The target is the HTH LytTR-type domain-containing protein from Filimonas zeae.

Target sequence: MLIEGGKIYSTVITTTESILIRKPLTQLHQTVGYVQFCRVHTAYVVSLDHIVFFTAELINLGSREVPIGRTYREAFYKRITFLGE

Starting minibinder: GPSPNVRVRARRVGDRLRIDIRLSDGSRTRLRVPRRPVTYALPRVPRADVPALARRLRRRAARRGYETRFYLQPRNTLLVQFTPLELLNQ

Predicted complex (target, then binder):
């Protein structure tokens, strides 16, 4: 659902548990490579399938909210909005 | 004519627009839309409901000063973007 991380460790947060992985967030995201995962902040990768709502600054995943980093915003919008209108 | 049993009601509650949605399968959703840009991901919206839902959401939101945009996503997810009209002049 959500991956939170930094330089050394990442935490995969699901609806039922949190799993600590000794792997930097960037490396974990690249390794997993699942299409539904999107980097949205220096510290966060989110599952696009679990977004409840978002604004320019934050994403609500239900029980958690995460910020959208300024440099990630354009790529996130491109990923989340590609059909319609 | 409308899709069967798609209903949308909207009213102002404090500083938010409250929108109540009932889909054709009887499922219900409530949105509390702040006076700023926000996009909701509505899961499990039957394809047959989409035209009526989009029309009714657009109409109700416009009467309350919001532009809406709609994006279809996989697995019957409908994104609804609300933007206060006052921000579109900037």
């Amino acid at each position: 659902m959500l991956i939170e991380g930094g330089k050394i460790y990442s935490t995969v947060i699901t609806t039922t548990e949190s799993i600590l992985i000794r792997k930097p967030l960037t490396q974990l995201h690249q390794t997993v490579g699942y299409v539904q995962f999107c980097r949205v902040h220096t510290a966060y990768v989110v599952s696009l399938d679990h977004i409840v709502f978002f604004t320019a600054e934050l994403i609500n995943l239900g029980s958690r909210e995460v910020p959208i980093g300024r440099t990630y915003r354009e790529a996130f919008y491109k990923r989340i909005t590609f059909l319609g209108e | 004519g409308p899709s069967p049993n798609v209903r949308v009601r909207a009213r102002r509650v404090g500083d938010r627009l409250r929108i109540d949605i009932r889909l054709s399968d009887g499922s219900r959703t409530r949105l509390r839309v702040p006076r700023r840009p926000v996009t909701y991901a509505l899961p499990r919206v039957p394809r047959a409901d989409v035209p009526a839902l989009a029309r009714r959401l657009r109409r109700r939101a416009a009467r309350r000063g919001y532009e809406t945009r709609f994006y279809l996503q996989p697995r019957n997810t409908l994104l609804v973007q609300f933007t206060p009209l006052e921000l579109l002049n900037q």

All structures and binding outcomes here are computed predictions, with no experimental measurement behind them.

The first design changes binder tyrosine 40 to histidine and tyrosine 71 to tryptophan. The tyrosines rest against target Phe53 and Thr81, respectively. Predicted affinity is much lower than for the starting design, which remains the incumbent. No reliable binding pose emerges, so the loss cannot be traced to either site.

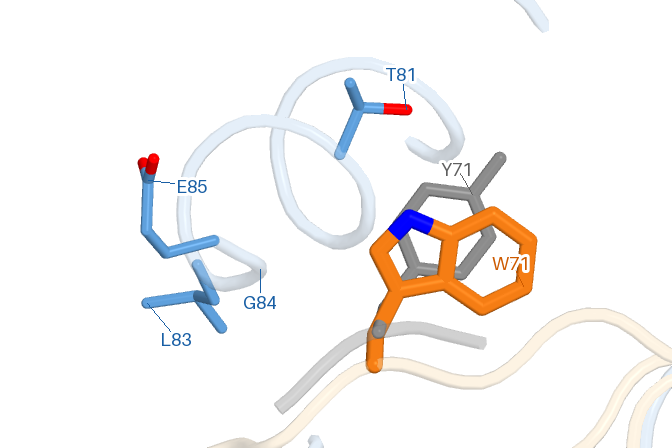
Tyrosine 71 to tryptophan, with the old side chain in gray, the new one in orange, and target Thr81, Leu83, Gly84 and Glu85 in blue. Throughout, dashed lines are the polar contacts of just the one model drawn; some don't hold up in repeat predictions, and the text doesn't count them.

Next come leucine 23 to aspartate, proline 43 to arginine and glutamate 67 to histidine, all at binder positions without a steady target contact. This design comes out ahead in the prediction and becomes the incumbent, with all three substitutions carried forward. Arg43 lies against target Asp49 and hydrogen-bonds to the backbone of Leu48, Asp49 and Ile51. Its long side chain can offer hydrogen bonds to clustered carbonyls, which probably explains the gain, as binder Asp23 and His67 stay off the target.

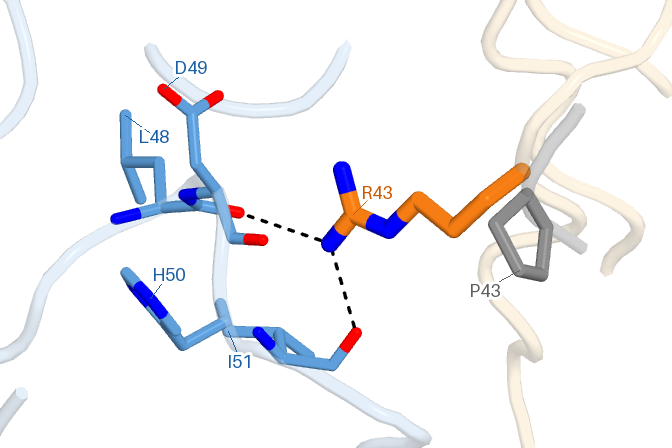
Proline 43 to arginine, beside target Leu48, Asp49, His50 and Ile51.

Threonine 39 to methionine is paired with arginine 43 to asparagine. Thr39 touches target Phe54 and pairs with its backbone, while Arg43 holds the target's Asp49 loop. Predicted binding is sharply reduced. The binder cannot be placed with confidence; asparagine may be too short to reach the loop, though Met39 could also contribute.

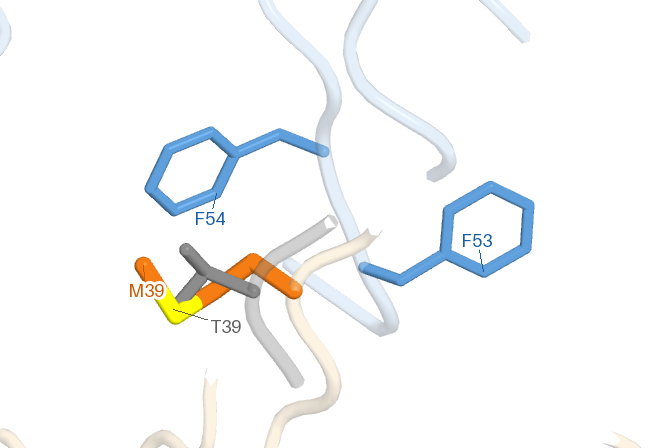
Threonine 39 to methionine, with target Phe53 and Phe54.

Another design combines arginine 43 to alanine, leucine 72 to phenylalanine and arginine 75 to tryptophan. Arg43 bonds to the target's loop, Leu72 grazes target Leu83, and Arg75 forms a salt bridge with target Asp49. It underperforms badly in silico. Phe72 gains a backbone hydrogen bond with target Gly84, and Trp75 lies against target Leu48, Asp49 and Leu83, but Ala43 makes no steady contact. The new contacts apparently cannot replace the arginines' polar interactions.

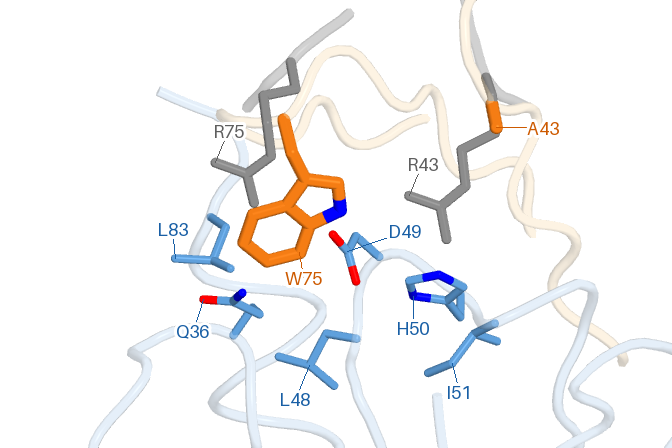
Arginine 75 to tryptophan and arginine 43 to alanine, with target Gln36, Leu48, Asp49, His50, Ile51 and Leu83.

Arginine 43 to isoleucine and glutamine 73 to aspartate both replace side chains that bond to the target's backbone, around Asp49 and at Ile80 respectively. The pair is predicted to be strongly deleterious. Ile43 loses hold of the target and Asp73 only brushes target Thr81. The binder shifts, bringing its Pro34, Arg36 and Thr39 against target Phe53 or Thr55, but losing its Val38 contacts and Thr39 backbone pairing. A likely reason is that neither new side chain can donate a hydrogen bond.

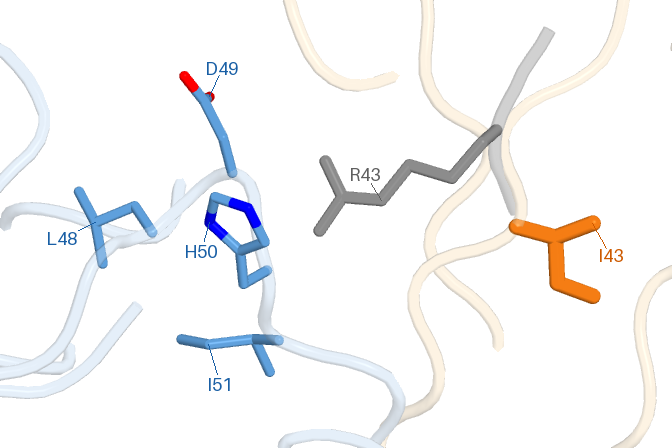
Arginine 43 to isoleucine, near target Leu48, Asp49, His50 and Ile51.

The next substitutions are proline 37 to histidine, alanine 41 to leucine and tyrosine 71 to tryptophan. On the target, the old residues respectively skim Thr55, pair with the Val52 backbone and touch Thr81. Predicted binding is essentially unchanged, and the incumbent stays. His37 behaves like the proline, Leu41 keeps the pairing and adds contact with target Phe54 and Ile80, and Trp71 has no steady partner. Gain and loss may cancel.

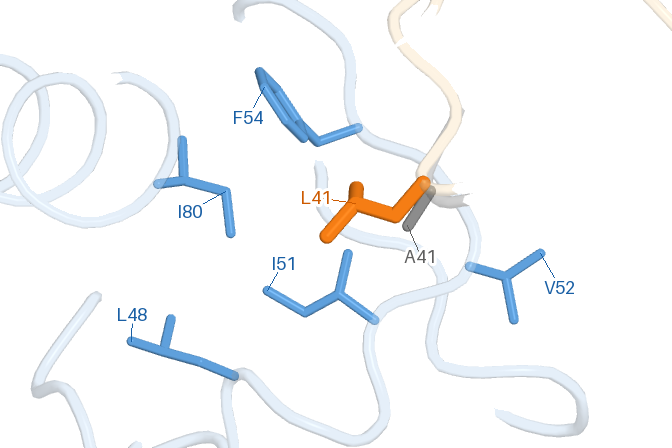
Alanine 41 to leucine, among target Leu48, Ile51, Val52, Phe54 and Ile80.

Valine 38 to tyrosine comes with tyrosine 71 to threonine. Val38 sits against target Phe53 and Thr55, and Tyr71 against target Thr81. The design falls far behind in the prediction. Tyr38 retains only the Phe53 contact, while Thr71 hydrogen-bonds to the Thr81 backbone. That bond may be poor compensation for reduced packing at both sites.

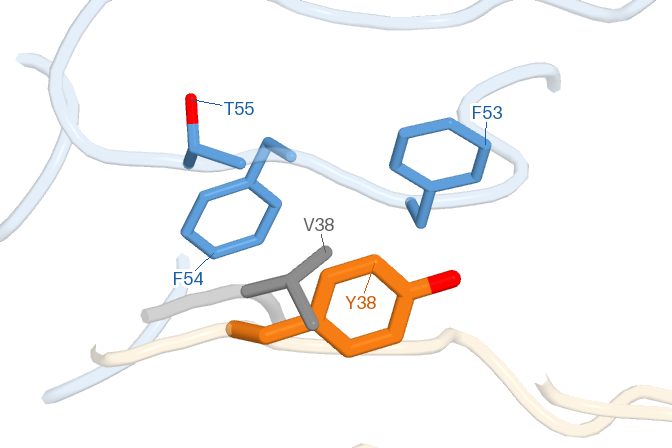
Valine 38 to tyrosine, with target Phe53, Phe54 and Thr55.

Tyrosine 40 to arginine, alanine 41 to leucine and leucine 79 to methionine alter the binder's partners for target Phe53, Val52 and Ile80, respectively. Predicted affinity is far lower. There is no dependable pose to inspect, but Leu41 appeared in a neutral design, so Arg40 and Met79 are the likelier causes.

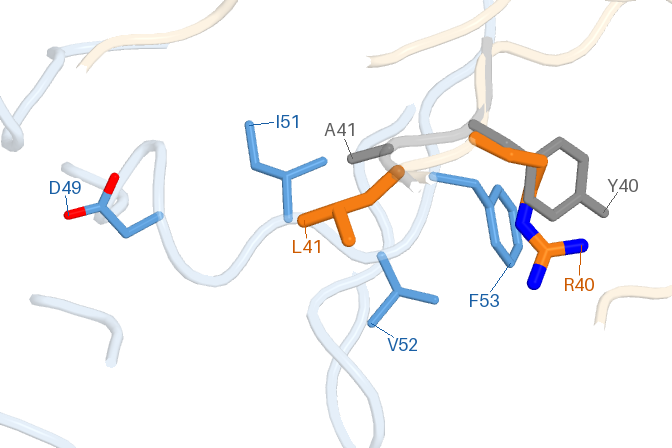
Alanine 41 to leucine and tyrosine 40 to arginine, with target Asp49, Ile51, Val52 and Phe53.

The following design changes arginine 12 to proline and glutamine 73 to leucine. Arg12 has no steady target contact, and Gln73 hydrogen-bonds to the backbone of target Ile80. It outperforms the incumbent in silico, and both substitutions are kept. Pro12 stays off the interface, while Leu73 nestles against Ile80. The pose shifts so that binder Arg58 meets target Glu85, binder Arg69 meets target Phe82, and binder Phe70 pairs with the backbone of target Leu83. Nonpolar contact at position 73 plausibly lets this strand settle along the target's C-terminal strand.

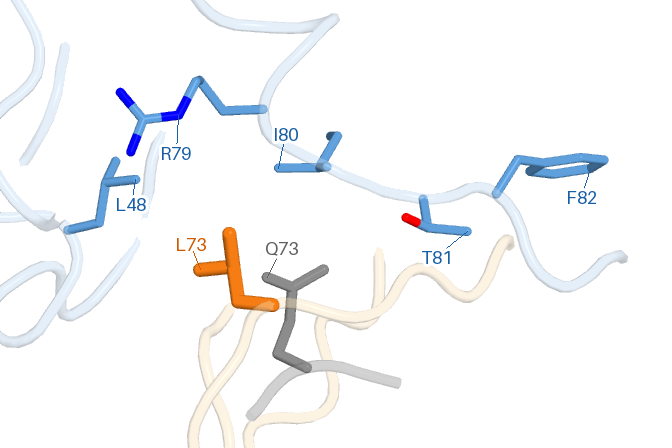
Glutamine 73 to leucine, with target Leu48, Arg79, Ile80, Thr81 and Phe82.

On this new incumbent, valine 38 to serine and leucine 73 to glutamine replace the side chains lying on target Phe53 and Thr55, and on Ile80. Predicted binding is greatly reduced. Ser38 merely grazes target Phe54 and Thr55. Gln73 regains its bond to the Ile80 backbone and touches target Phe82, but the contacts just gained by binder Arg58, Arg69 and Phe70 disappear. Since Pro12 remains, this suggests that Leu73 supports the shifted pose, although Ser38 may share responsibility for the drop.

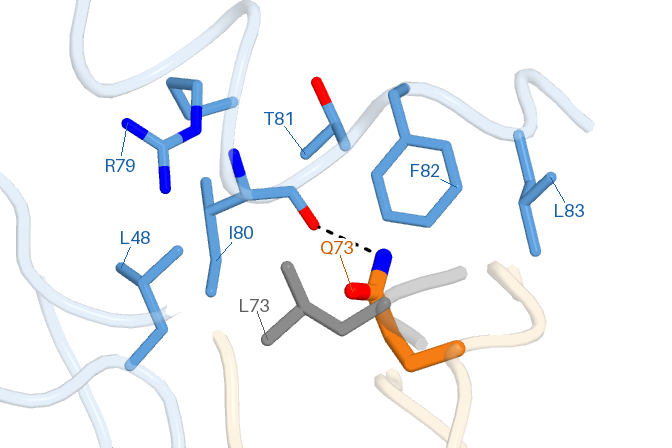
Leucine 73 to glutamine, with target Leu48 and Arg79 through Leu83.

Tyrosine 40 to arginine is now combined with leucine 72 to arginine and leucine 73 to tyrosine. Tyr40 touches target Phe53, Leu72 pairs with the backbone of target Thr81 and touches Leu83, and Leu73 meets target Ile80. The design comes out behind in the prediction. Both arginines preserve those contacts, and Tyr73 keeps Ile80 while touching target Leu48 and bonding to its backbone. Binder Phe70 no longer rests on target Leu83, but the contacts otherwise explain little.

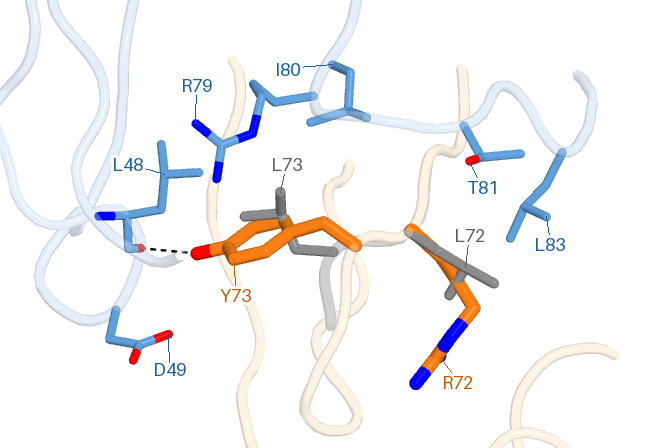
Leucine 73 to tyrosine and leucine 72 to arginine, with target Leu48, Asp49, Arg79, Ile80, Thr81 and Leu83.

Arginine 43 to leucine and leucine 72 to valine change the residues engaging the target's Asp49 loop and its Thr81 and Leu83. Together they are predicted to be highly deleterious. The binder adopts a different pose in which neither new residue holds a steady contact, probably because hydrogen bonds are lost at both sites.

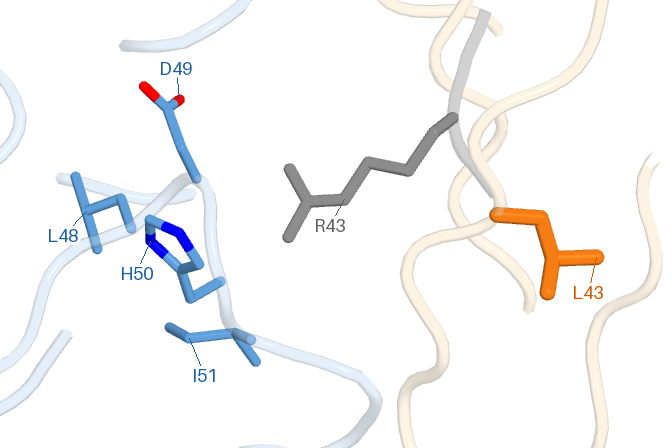
Arginine 43 to leucine, beside target Leu48, Asp49, His50 and Ile51.

Next are tyrosine 71 to arginine, leucine 73 to valine and leucine 78 to tyrosine. In the incumbent, Tyr71 spans target Ile80, Thr81 and Phe82, Leu73 touches target Ile80, and Leu78 skims target Leu83. Predicted affinity is lower. Arg71 and Val73 reach only Thr81, and Tyr78 has no steady contact. The pose shifts, placing binder Pro74 on target Leu83 but undoing contacts made by binder Arg58, Arg69 and Phe70. Reduced nonpolar cover over target Ile80 and Phe82 is a plausible cause.

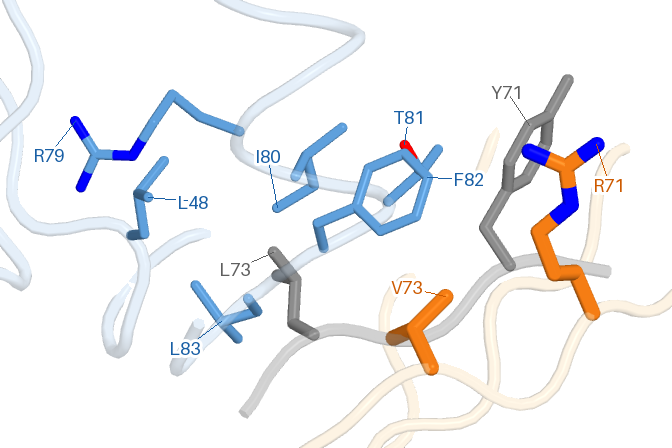
Tyrosine 71 to arginine and leucine 73 to valine, with target Leu48 and Arg79 through Leu83.

Another design carries arginine 43 to threonine, histidine 67 to glutamate and tyrosine 71 to arginine. Arg43 grips the target's loop, His67 now touches and hydrogen-bonds to target Glu85, and Tyr71 covers target Ile80 through Phe82. It underperforms by a wide margin in silico. No pose is trustworthy, but threonine presumably lacks arginine's reach, and the other substitutions may add to the loss.

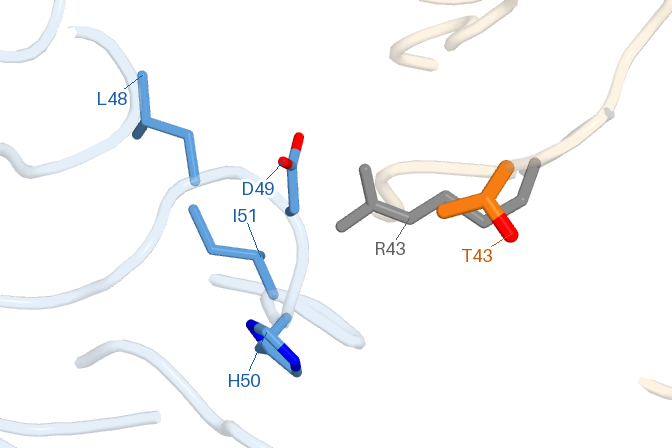
Arginine 43 to threonine, overlaid on the incumbent's pose, with target Leu48, Asp49, His50 and Ile51.

Tyrosine 40 to isoleucine, tyrosine 71 to phenylalanine and leucine 73 to phenylalanine change the side chains on target Phe53, Ile80 through Phe82, and Ile80, respectively. The set is predicted to be neutral and is not kept. Ile40 only brushes target Val52 and Phe53, Phe71 preserves the tyrosine's contacts, and Phe73 reaches target Leu48, Ile51, Arg79 and Ile80. Binder Leu31 and Arg75 also gain packing against target Val52 and Asp49. The Tyr71 hydroxyl seems dispensable, and the added contacts may offset the looser fit at position 40.

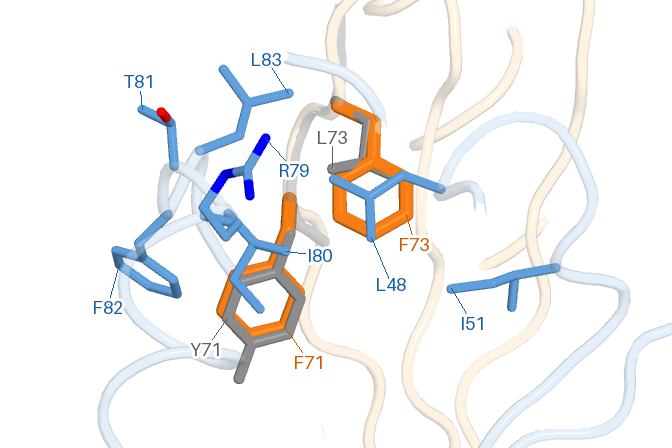
Tyrosine 71 and leucine 73, each to phenylalanine, with target Leu48, Ile51 and Arg79 through Leu83.

Histidine 67 to glutamate is joined by threonine 68 to valine and tyrosine 71 to leucine. His67 bonds to target Glu85, Thr68 grazes it, and Tyr71 lies across target Ile80 through Phe82. Predicted affinity is about the same, so the incumbent stands. Glu67 and Val68 make no steady contact, while Leu71 still covers Ile80 and Phe82. Binder Arg58 and Phe70 lose contacts at the target's C terminus, perhaps balanced by binder Pro74 meeting target Leu48 and Arg79.

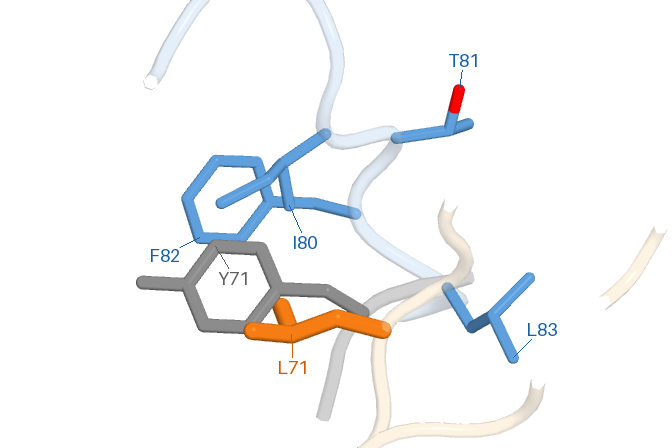
Tyrosine 71 to leucine, with target Ile80, Thr81, Phe82 and Leu83.

The best design overall carries arginine 12 to proline, leucine 23 to aspartate, proline 43 to arginine, glutamate 67 to histidine and glutamine 73 to leucine. It comes out far ahead of the start in the prediction, with a confidently modelled interface.

Final sequence: GPSPNVRVRARPVGDRLRIDIRDSDGSRTRLRVPRRPVTYALRRVPRADVPALARRLRRRAARRGYHTRFYLLPRNTLLVQFTPLELLNQ

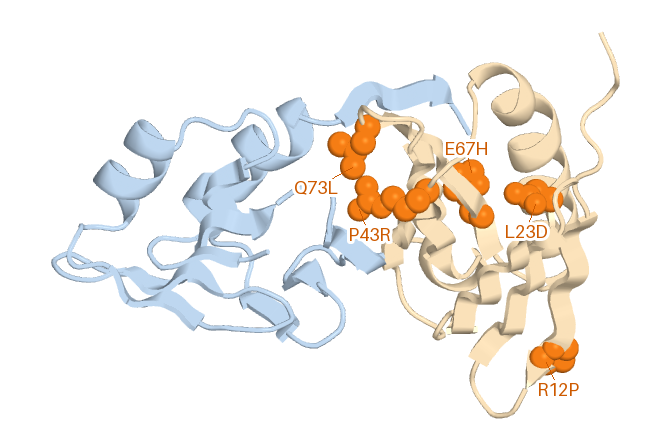
The final complex, with the target in pale blue, the binder in pale orange and side chains that differ from the start as orange spheres.

Against this target, the predictions favor backbone pairing along both contacted strands: binder Thr39 and Ala41 with target Phe54 and Val52, and binder Phe70 and Leu72 with target Leu83, Gly84 and Thr81. Side-chain preferences are inferences, since substitutions always came in groups. The clearest is arginine at binder position 43, reaching the backbone around target Asp49, whose charge binder Arg75 complements. Every design that replaces Arg43 falls far behind.

The predictions also favor sizeable hydrophobic side chains over target Ile80 and Phe82: tyrosine, phenylalanine or leucine at binder position 71, and leucine or phenylalanine at 73. Near target Phe53, they favor valine at binder position 38 and tyrosine at 40, where isoleucine seems tolerated. The hydrogen bond from binder His67 to target Glu85 appears optional. Binder residues to avoid, because they occur only in designs with reduced predicted binding, include serine or tyrosine at 38, histidine or arginine at 40, threonine or arginine at 71, the tested replacements for Leu72, and aspartate, valine or tyrosine at 73.